A methionine, side by side with a leucine on a loop, marks this site on the target, a tRNA_anti-like protein from a Myxococcales bacterium. Charged strands and a leucine–valine pair lie nearby, and an 83-residue minibinder lays two helices across them.

Target sequence: MKSWTGMVALLVLALLACKQKPAVKKAPEMKVSAQTLRADYEANEAAADQKYKGKVLEVSGAITAIESDFSDNPVIRLYTGDLMGASARGLSKAEAAKLAKDQRIIIICTGDGELVGSPQLRDCRMP

Starting binder: SNRERKIDFAIDHLYRLVFEKELNEEERKEVALIIEKLAKKISKSQAEKFLEVAEELLEKLEDKEYRAKLESTIRHIEKVKNA

Co-folded model of the target and the binder:
Amino acid sequence: MKSWTGMVALLVLALLACKQKPAVKKAPEMKVSAQTLRADYEANEAAADQKYKGKVLEVSGAITAIESDFSDNPVIRLYTGDLMGASARGLSKAEAAKLAKDQRIIIICTGDGELVGSPQLRDCRMP
Amino acid sequence: SNRERKIDFAIDHLYRLVFEKELNEEERKEVALIIEKLAKKISKSQAEKFLEVAEELLEKLEDKEYRAKLESTIRHIEKVKNA
């Protein structure tokens, strides 16, 4: 009876482990460059929001600046062809520490609209 | 708020462009237009730093028409600061 009780406990733990869904990072729905994001927002903000806002995007671009907010959270700025660039938030400190100005990167972000011609990206992560 | 944080980051970026880079006149005109658009979105807490950016650009900006628009924008920012 004790050996069967031990087997049942192991089966229950294995079943719980199998039934626990690991956190799954959402796959990108499309690929886009920071320059294309800016161009689309400049051409038609409403259409660009419909295409990008709330969507998981694989974003490519060159880093123009690596910044921190008041809470010491990283913010990176991607080249768009104008002075504002695209603002990307959500990278961990460890992820941002590996990045440098002028580096070309690919990151996975959720579109977050625009601010005065600058595409906004949230919940960014390294692929 | 997320909107307020986005605006803070935009002001910080404009500060670096105006104080830390050597912009040519075409670029200064571009920044002046950006400042004008952003001024419509700022809160009282953001007005003081934003005013510093706008005033520094005004000292460097040469085009009379753009200077006049920037001066009008500065008066708006001052109104928001003192509200």

All structures and outcomes here are computed, and none has been checked by experiment. Each mutant is made from the template, the best design so far.

## Mutant 1: Lys37

Binder Lys37, on helix 2, rests against target Val116. What does Lys37 to Phe do?

Prediction: The swap is predicted to destabilize the complex severely. No reliable binding position emerges, so contacts cannot show why; a rigid ring may fit poorly where a flexible chain lay.

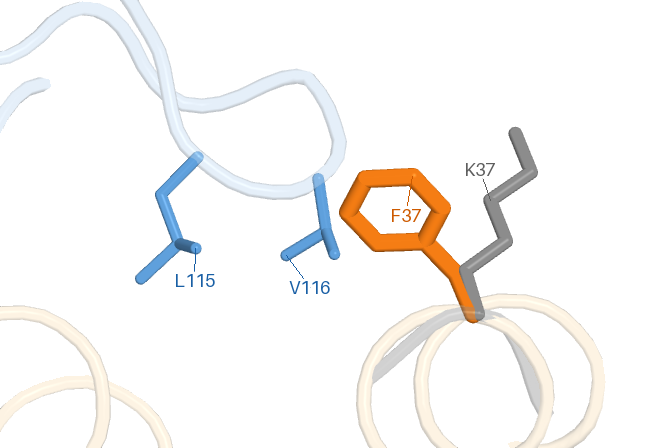
Lys37 to Phe, overlaid on the template's pose near target Leu115 and Val116, with the old side chain gray, the new one orange and target residues blue. Dashes in these pictures mark polar contacts in a single prediction; the text follows the consensus of the predictions, so the two can differ.

## Mutant 2: Glu30

On helix 2, binder Glu30 touches target Leu83 and hydrogen-bonds to its backbone, but lies near the like-charged target Asp82. How does Glu30 to Leu fare?

Prediction: Predicted binding is reduced. Leucine still touches Leu83, but the hydrogen bond disappears, as does binder Leu17's contact with Leu83. These losses probably outweigh any relief from charge repulsion.

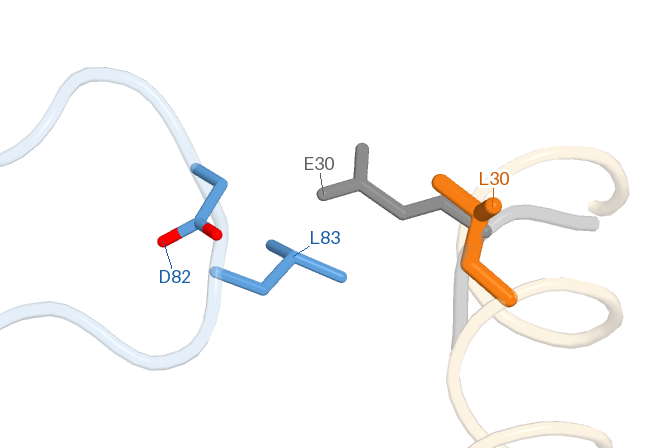
Glu30 to Leu, beside target Asp82 and Leu83.

## Mutant 3: His13

Binder His13, on helix 1, lies against target Arg77 and Met84 and hydrogen-bonds to Arg77 and the Leu83 backbone. What follows from His13 to Asn?

Prediction: This mutant underperforms badly in silico and cannot be placed on the target with confidence. Asparagine also forms hydrogen bonds, but is probably too small to bridge strand and loop as the ring does.

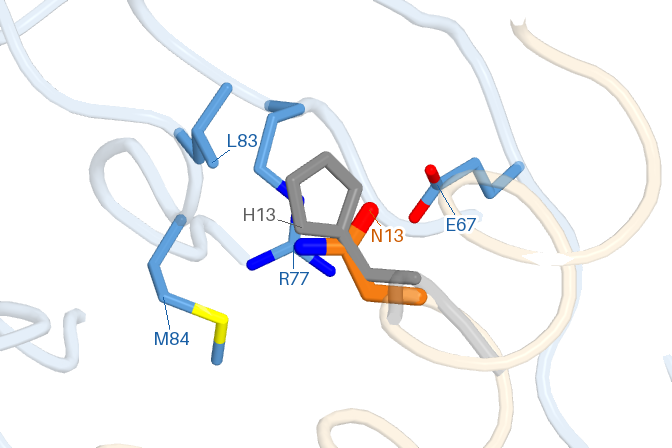
His13 to Asn, among target Glu67, Arg77, Leu83 and Met84.

## Mutant 4: Val31, Ile34 and Lys41

Along binder helix 2, Val31 grazes target Leu83, Ile34 meets target Met84, and Lys41 lies across target Leu115 and Val116. What happens with Val31 to Gln, Ile34 to Thr and Lys41 to Gln together?

Prediction: The combination is predicted to be highly damaging, leaving no dependable model of the complex. A more polar helix face may suit these hydrophobic partners poorly, though no single swap can be blamed.

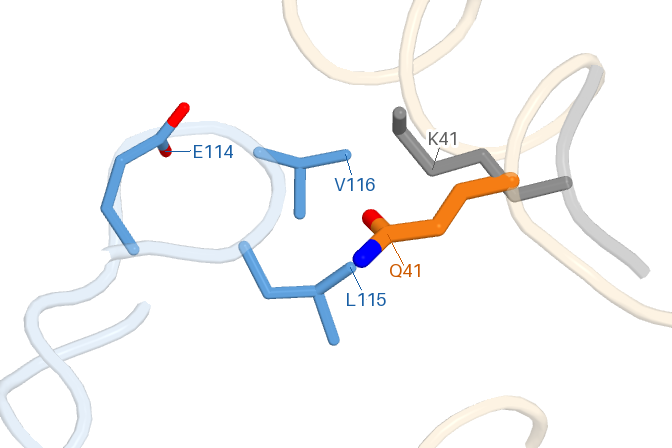
Lys41 to Gln, overlaid on the template's pose near target Glu114, Leu115 and Val116.

## Mutant 5: Ile7

Binder Ile7, early in helix 1, presses against target Leu115. What is the effect of Ile7 to Ser?

Prediction: It is predicted to impair binding. Serine hardly reaches Leu115, and among other shifts, binder Lys41 loses that leucine while Lys6 picks it up. A small polar group likely covers it less well.

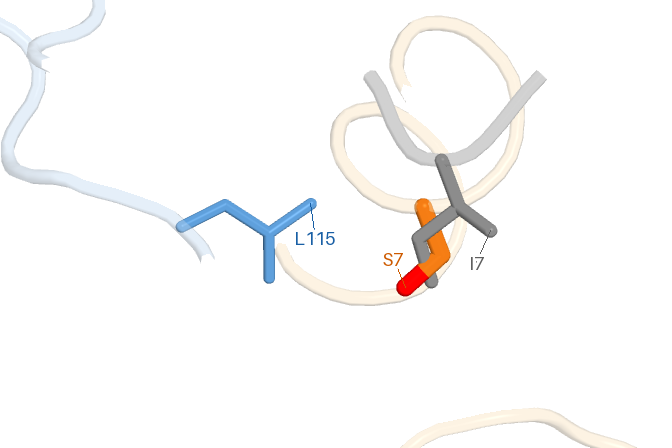
Ile7 to Ser, next to target Leu115.

## Mutant 6: Lys41

Binder Lys41 spans target Leu115 and Val116. What does Lys41 to Gln do alone?

Prediction: Predicted binding is essentially unchanged, and the template stays. Glutamine only brushes both residues, while binder Asp8 gains contact with target Phe70 and binder Ile34 with Val116. The damage in mutant 4 therefore probably involved its other swaps.

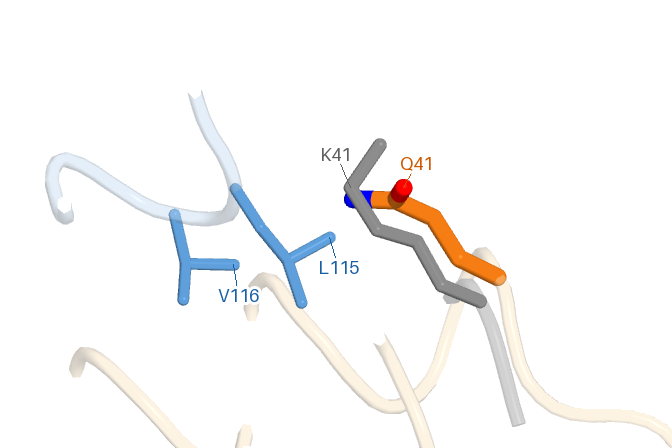
Lys41 to Gln, beside target Leu115 and Val116.

## Mutant 7: Phe9, His13 and Ile34

Binder Phe9, on helix 1, covers target Asp69, Val75 and Arg89; binder His13 bridges target Arg77 and the methionine loop; binder Ile34 touches target Met84. How do Phe9 to Met, His13 to Asn and Ile34 to Trp fare together?

Prediction: Predicted binding is sharply reduced, with no trustworthy arrangement of the pair. His13 to Asn did similar harm alone and could account for this, so the other swaps cannot be judged.

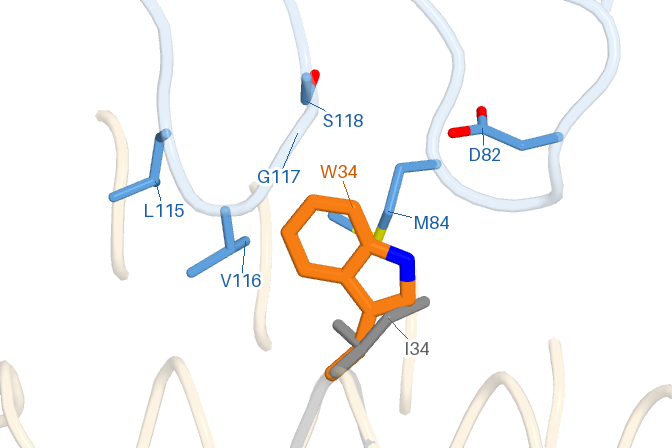
Ile34 to Trp, overlaid on the template's pose near target Asp82, Met84, Leu115 and Val116.

## Mutant 8: Phe9

With the ring of binder Phe9 lying on target Asp69, Val75 and Arg89, what comes of Phe9 to Lys?

Prediction: The mutant underperforms in silico. The binder docks differently, and the lysine finds no lasting partner. A positive charge may be unwelcome so near Arg89.

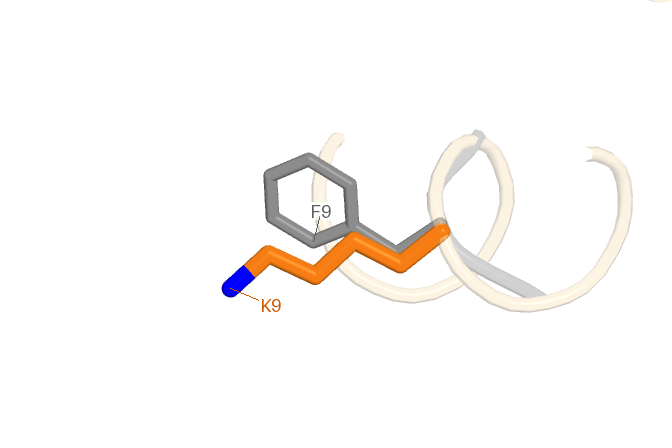
Phe9 to Lys, with the old binder overlaid on the mutant's pose.

## Mutant 9: Glu27

Binder Glu27, on helix 2, leans on target Leu83. What about Glu27 to Ile?

Prediction: The swap is predicted to be tolerated, but is not carried forward. The binder sits differently, with isoleucine just grazing target Leu115, so this says little about what suits the original contact.

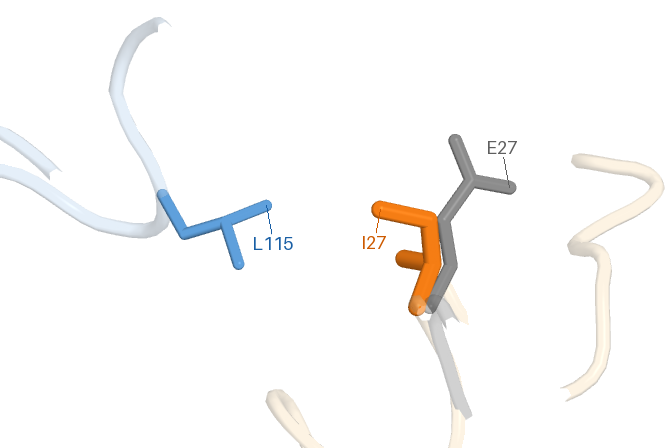
Glu27 to Ile near target Leu115, with the old binder overlaid on the mutant's pose.

## Mutant 10: Val31

Binder Val31 makes only glancing contact with target Leu83. What does Val31 to Tyr bring?

Prediction: Tyrosine is predicted to impair binding severely. The binder's placement becomes uncertain, perhaps because the large ring has no room beside the target loop.

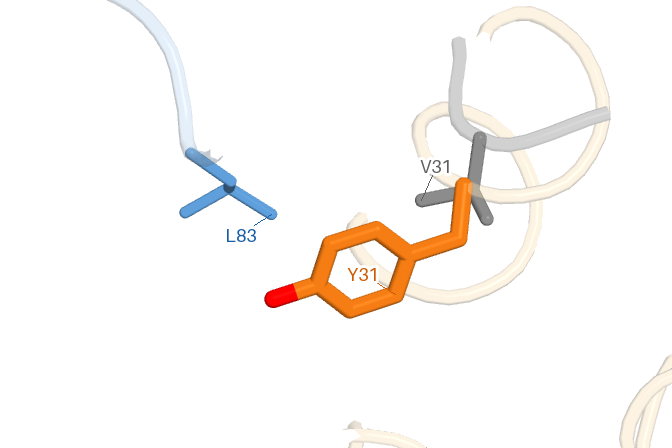
Val31 to Tyr, near target Leu83.

## Mutant 11: Ile34

Binder Ile34 sits against target Met84. How does Ile34 to Phe fare?

Prediction: It is predicted to stabilize the complex, and this mutant becomes the template. The ring keeps Met84 and also reaches target Val116, plausibly joining two hydrophobic patches. Among other changes, binder His13 gains a hydrogen bond to target Glu67, while binder Lys41 leaves target Leu115.

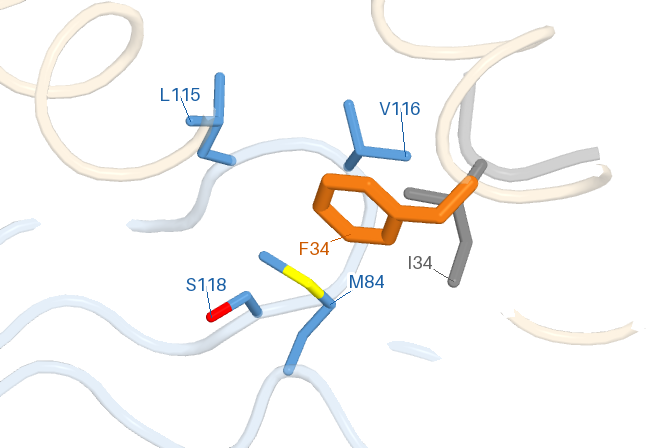
Ile34 to Phe, among target Met84, Leu115, Val116 and Ser118.

## Mutant 12: Glu30

Binder Glu30 now touches target Asp82 as well as Leu83, and still hydrogen-bonds to the Leu83 backbone. What follows from Glu30 to Asp?

Prediction: Predicted binding is reduced. Aspartate, with the same charge but one carbon fewer, holds no consistent contact. Taken with the leucine mutant, this suggests the position needs both reach and a hydrogen-bond acceptor.

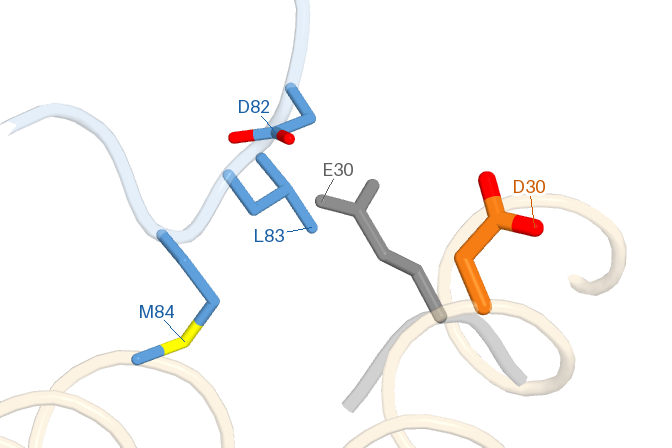
Glu30 to Asp, beside target Asp82, Leu83 and Met84.

## Mutant 13: Ala10

Binder Ala10, on helix 1, lightly touches target Arg77, Met84 and Leu115. What is the effect of Ala10 to Val?

Prediction: Valine is predicted to be damaging. It settles against Leu115, but binder Leu38 loses that contact and binder His13 loses its bond to target Glu67. The branched side chain may push its neighbours off their partners.

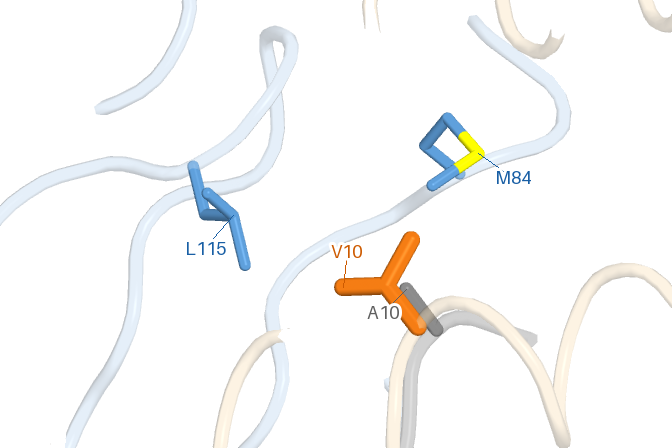
Ala10 to Val, near target Met84 and Leu115.

## Mutant 14: Arg5

Binder Arg5, on helix 1, lies close to target Arg89. What happens with Arg5 to Glu?

Prediction: The mutant outperforms the template in silico and replaces it. Glutamate makes no persistent contact here, so the gain probably comes from removing repulsion between two positive charges.

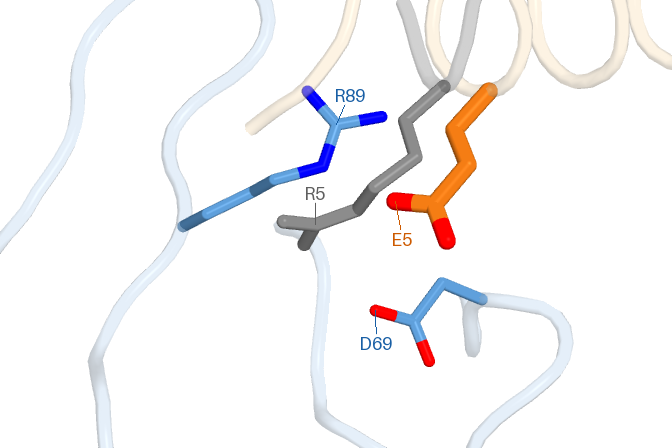
Arg5 to Glu, near target Asp69 and Arg89.

## Mutant 15: Glu27

Binder Glu27 still rests on target Leu83. What does Glu27 to Trp do?

Prediction: It is predicted to destabilize the complex greatly. Tryptophan touches target Asp82 and Leu83, but binder Glu30 no longer nestles against Leu83. The bulky ring may crowd that neighbour, though the contacts hardly explain so large a loss.

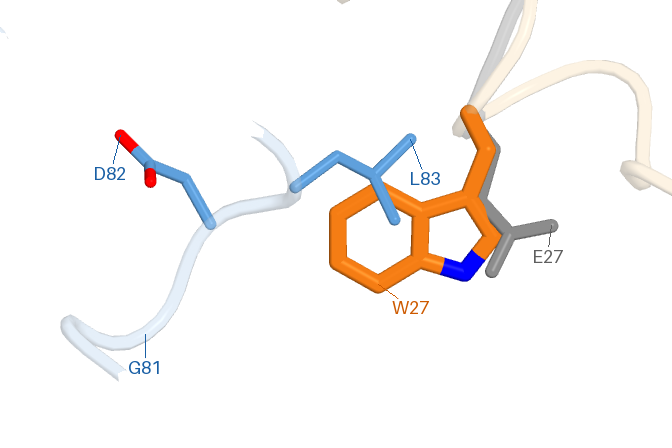
Glu27 to Trp, beside target Gly81, Asp82 and Leu83.

## Mutant 16: Ile7, Phe9 and Arg16

On the template's helix 1, Ile7 touches target Leu115, Phe9 touches target Val75, and Arg16 forms a salt bridge with target Glu67 near the like-charged target Arg77. What comes of Ile7 to Val, Phe9 to Asn and Arg16 to Asn together?

Prediction: Predicted binding is improved, and all three swaps enter the template. Valine keeps Leu115, while both asparagines only skim the target. Binder Glu5 gains a salt bridge to target Arg89, and binder His13 touches and hydrogen-bonds to Glu67. Smaller, neutral side chains may suit these charged strands, but no swap can be credited individually.

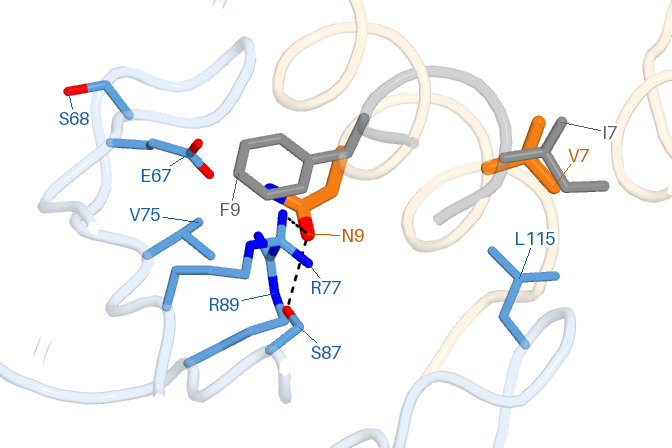
Phe9 to Asn and Ile7 to Val, near target Val75, Arg77, Arg89 and Leu115.

## Mutant 17: Asp12

Binder Asp12, on helix 1, just brushes target Ser68. How does Asp12 to Asn fare?

Prediction: The swap is predicted to be advantageous and is kept. Asparagine hydrogen-bonds to the Ser68 backbone and binder Asn16 bonds to target Glu67, although binder Phe34 loses target Val116. The amide likely helps because it can donate a hydrogen bond and brings no negative charge to an acidic strand.

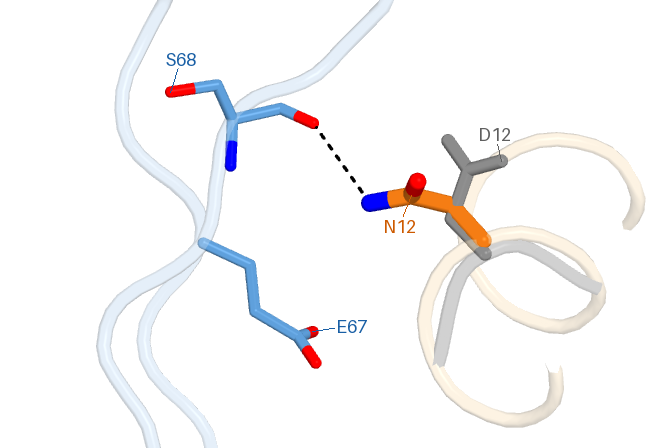
Asp12 to Asn, beside target Glu67 and Ser68.

## What the predictions favor

Mutant 17 is the best design overall and far outperforms the starting binder in silico, with a confidently modelled interface. It carries Arg5 to Glu, Ile7 to Val, Phe9 to Asn, Asp12 to Asn, Arg16 to Asn and Ile34 to Phe.

Final binder: SNREEKVDNAINHLYNLVFEKELNEEERKEVALFIEKLAKKISKSQAEKFLEVAEELLEKLEDKEYRAKLESTIRHIEKVKNA

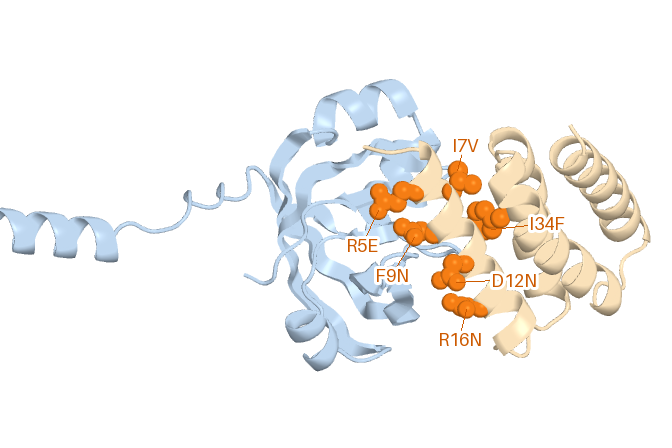
The final complex, with the target pale blue, the binder pale orange and side chains that differ from the start as orange spheres.

Around target Leu83 and Met84, the predictions favor histidine at binder position 13 and glutamate at 30, both reaching the loop's backbone, with phenylalanine at 34. Binder Leu14 and Leu17, neither varied, add hydrophobic cover. Facing target Leu115 and Val116, the favored binder residues are valine or isoleucine at 7 and lysine at 37, with Leu38 alongside; position 41 also accepts glutamine.

Along the charged strands, the models favor a neutral amide at binder position 12 and, as part of a combination, at 9 and 16. Binder Lys6 keeps its salt bridge to target Asp112. Glutamate is preferred over arginine at binder position 5, although in the final model it lies near target Asp69, without the salt bridge to Arg89.

The predictions argue against added bulk at binder positions 10 and 31, aromatic rings at 27 and 37, shorter side chains at 13 and 30, serine at 7, and positive charge at 5 or 9, near target Arg89.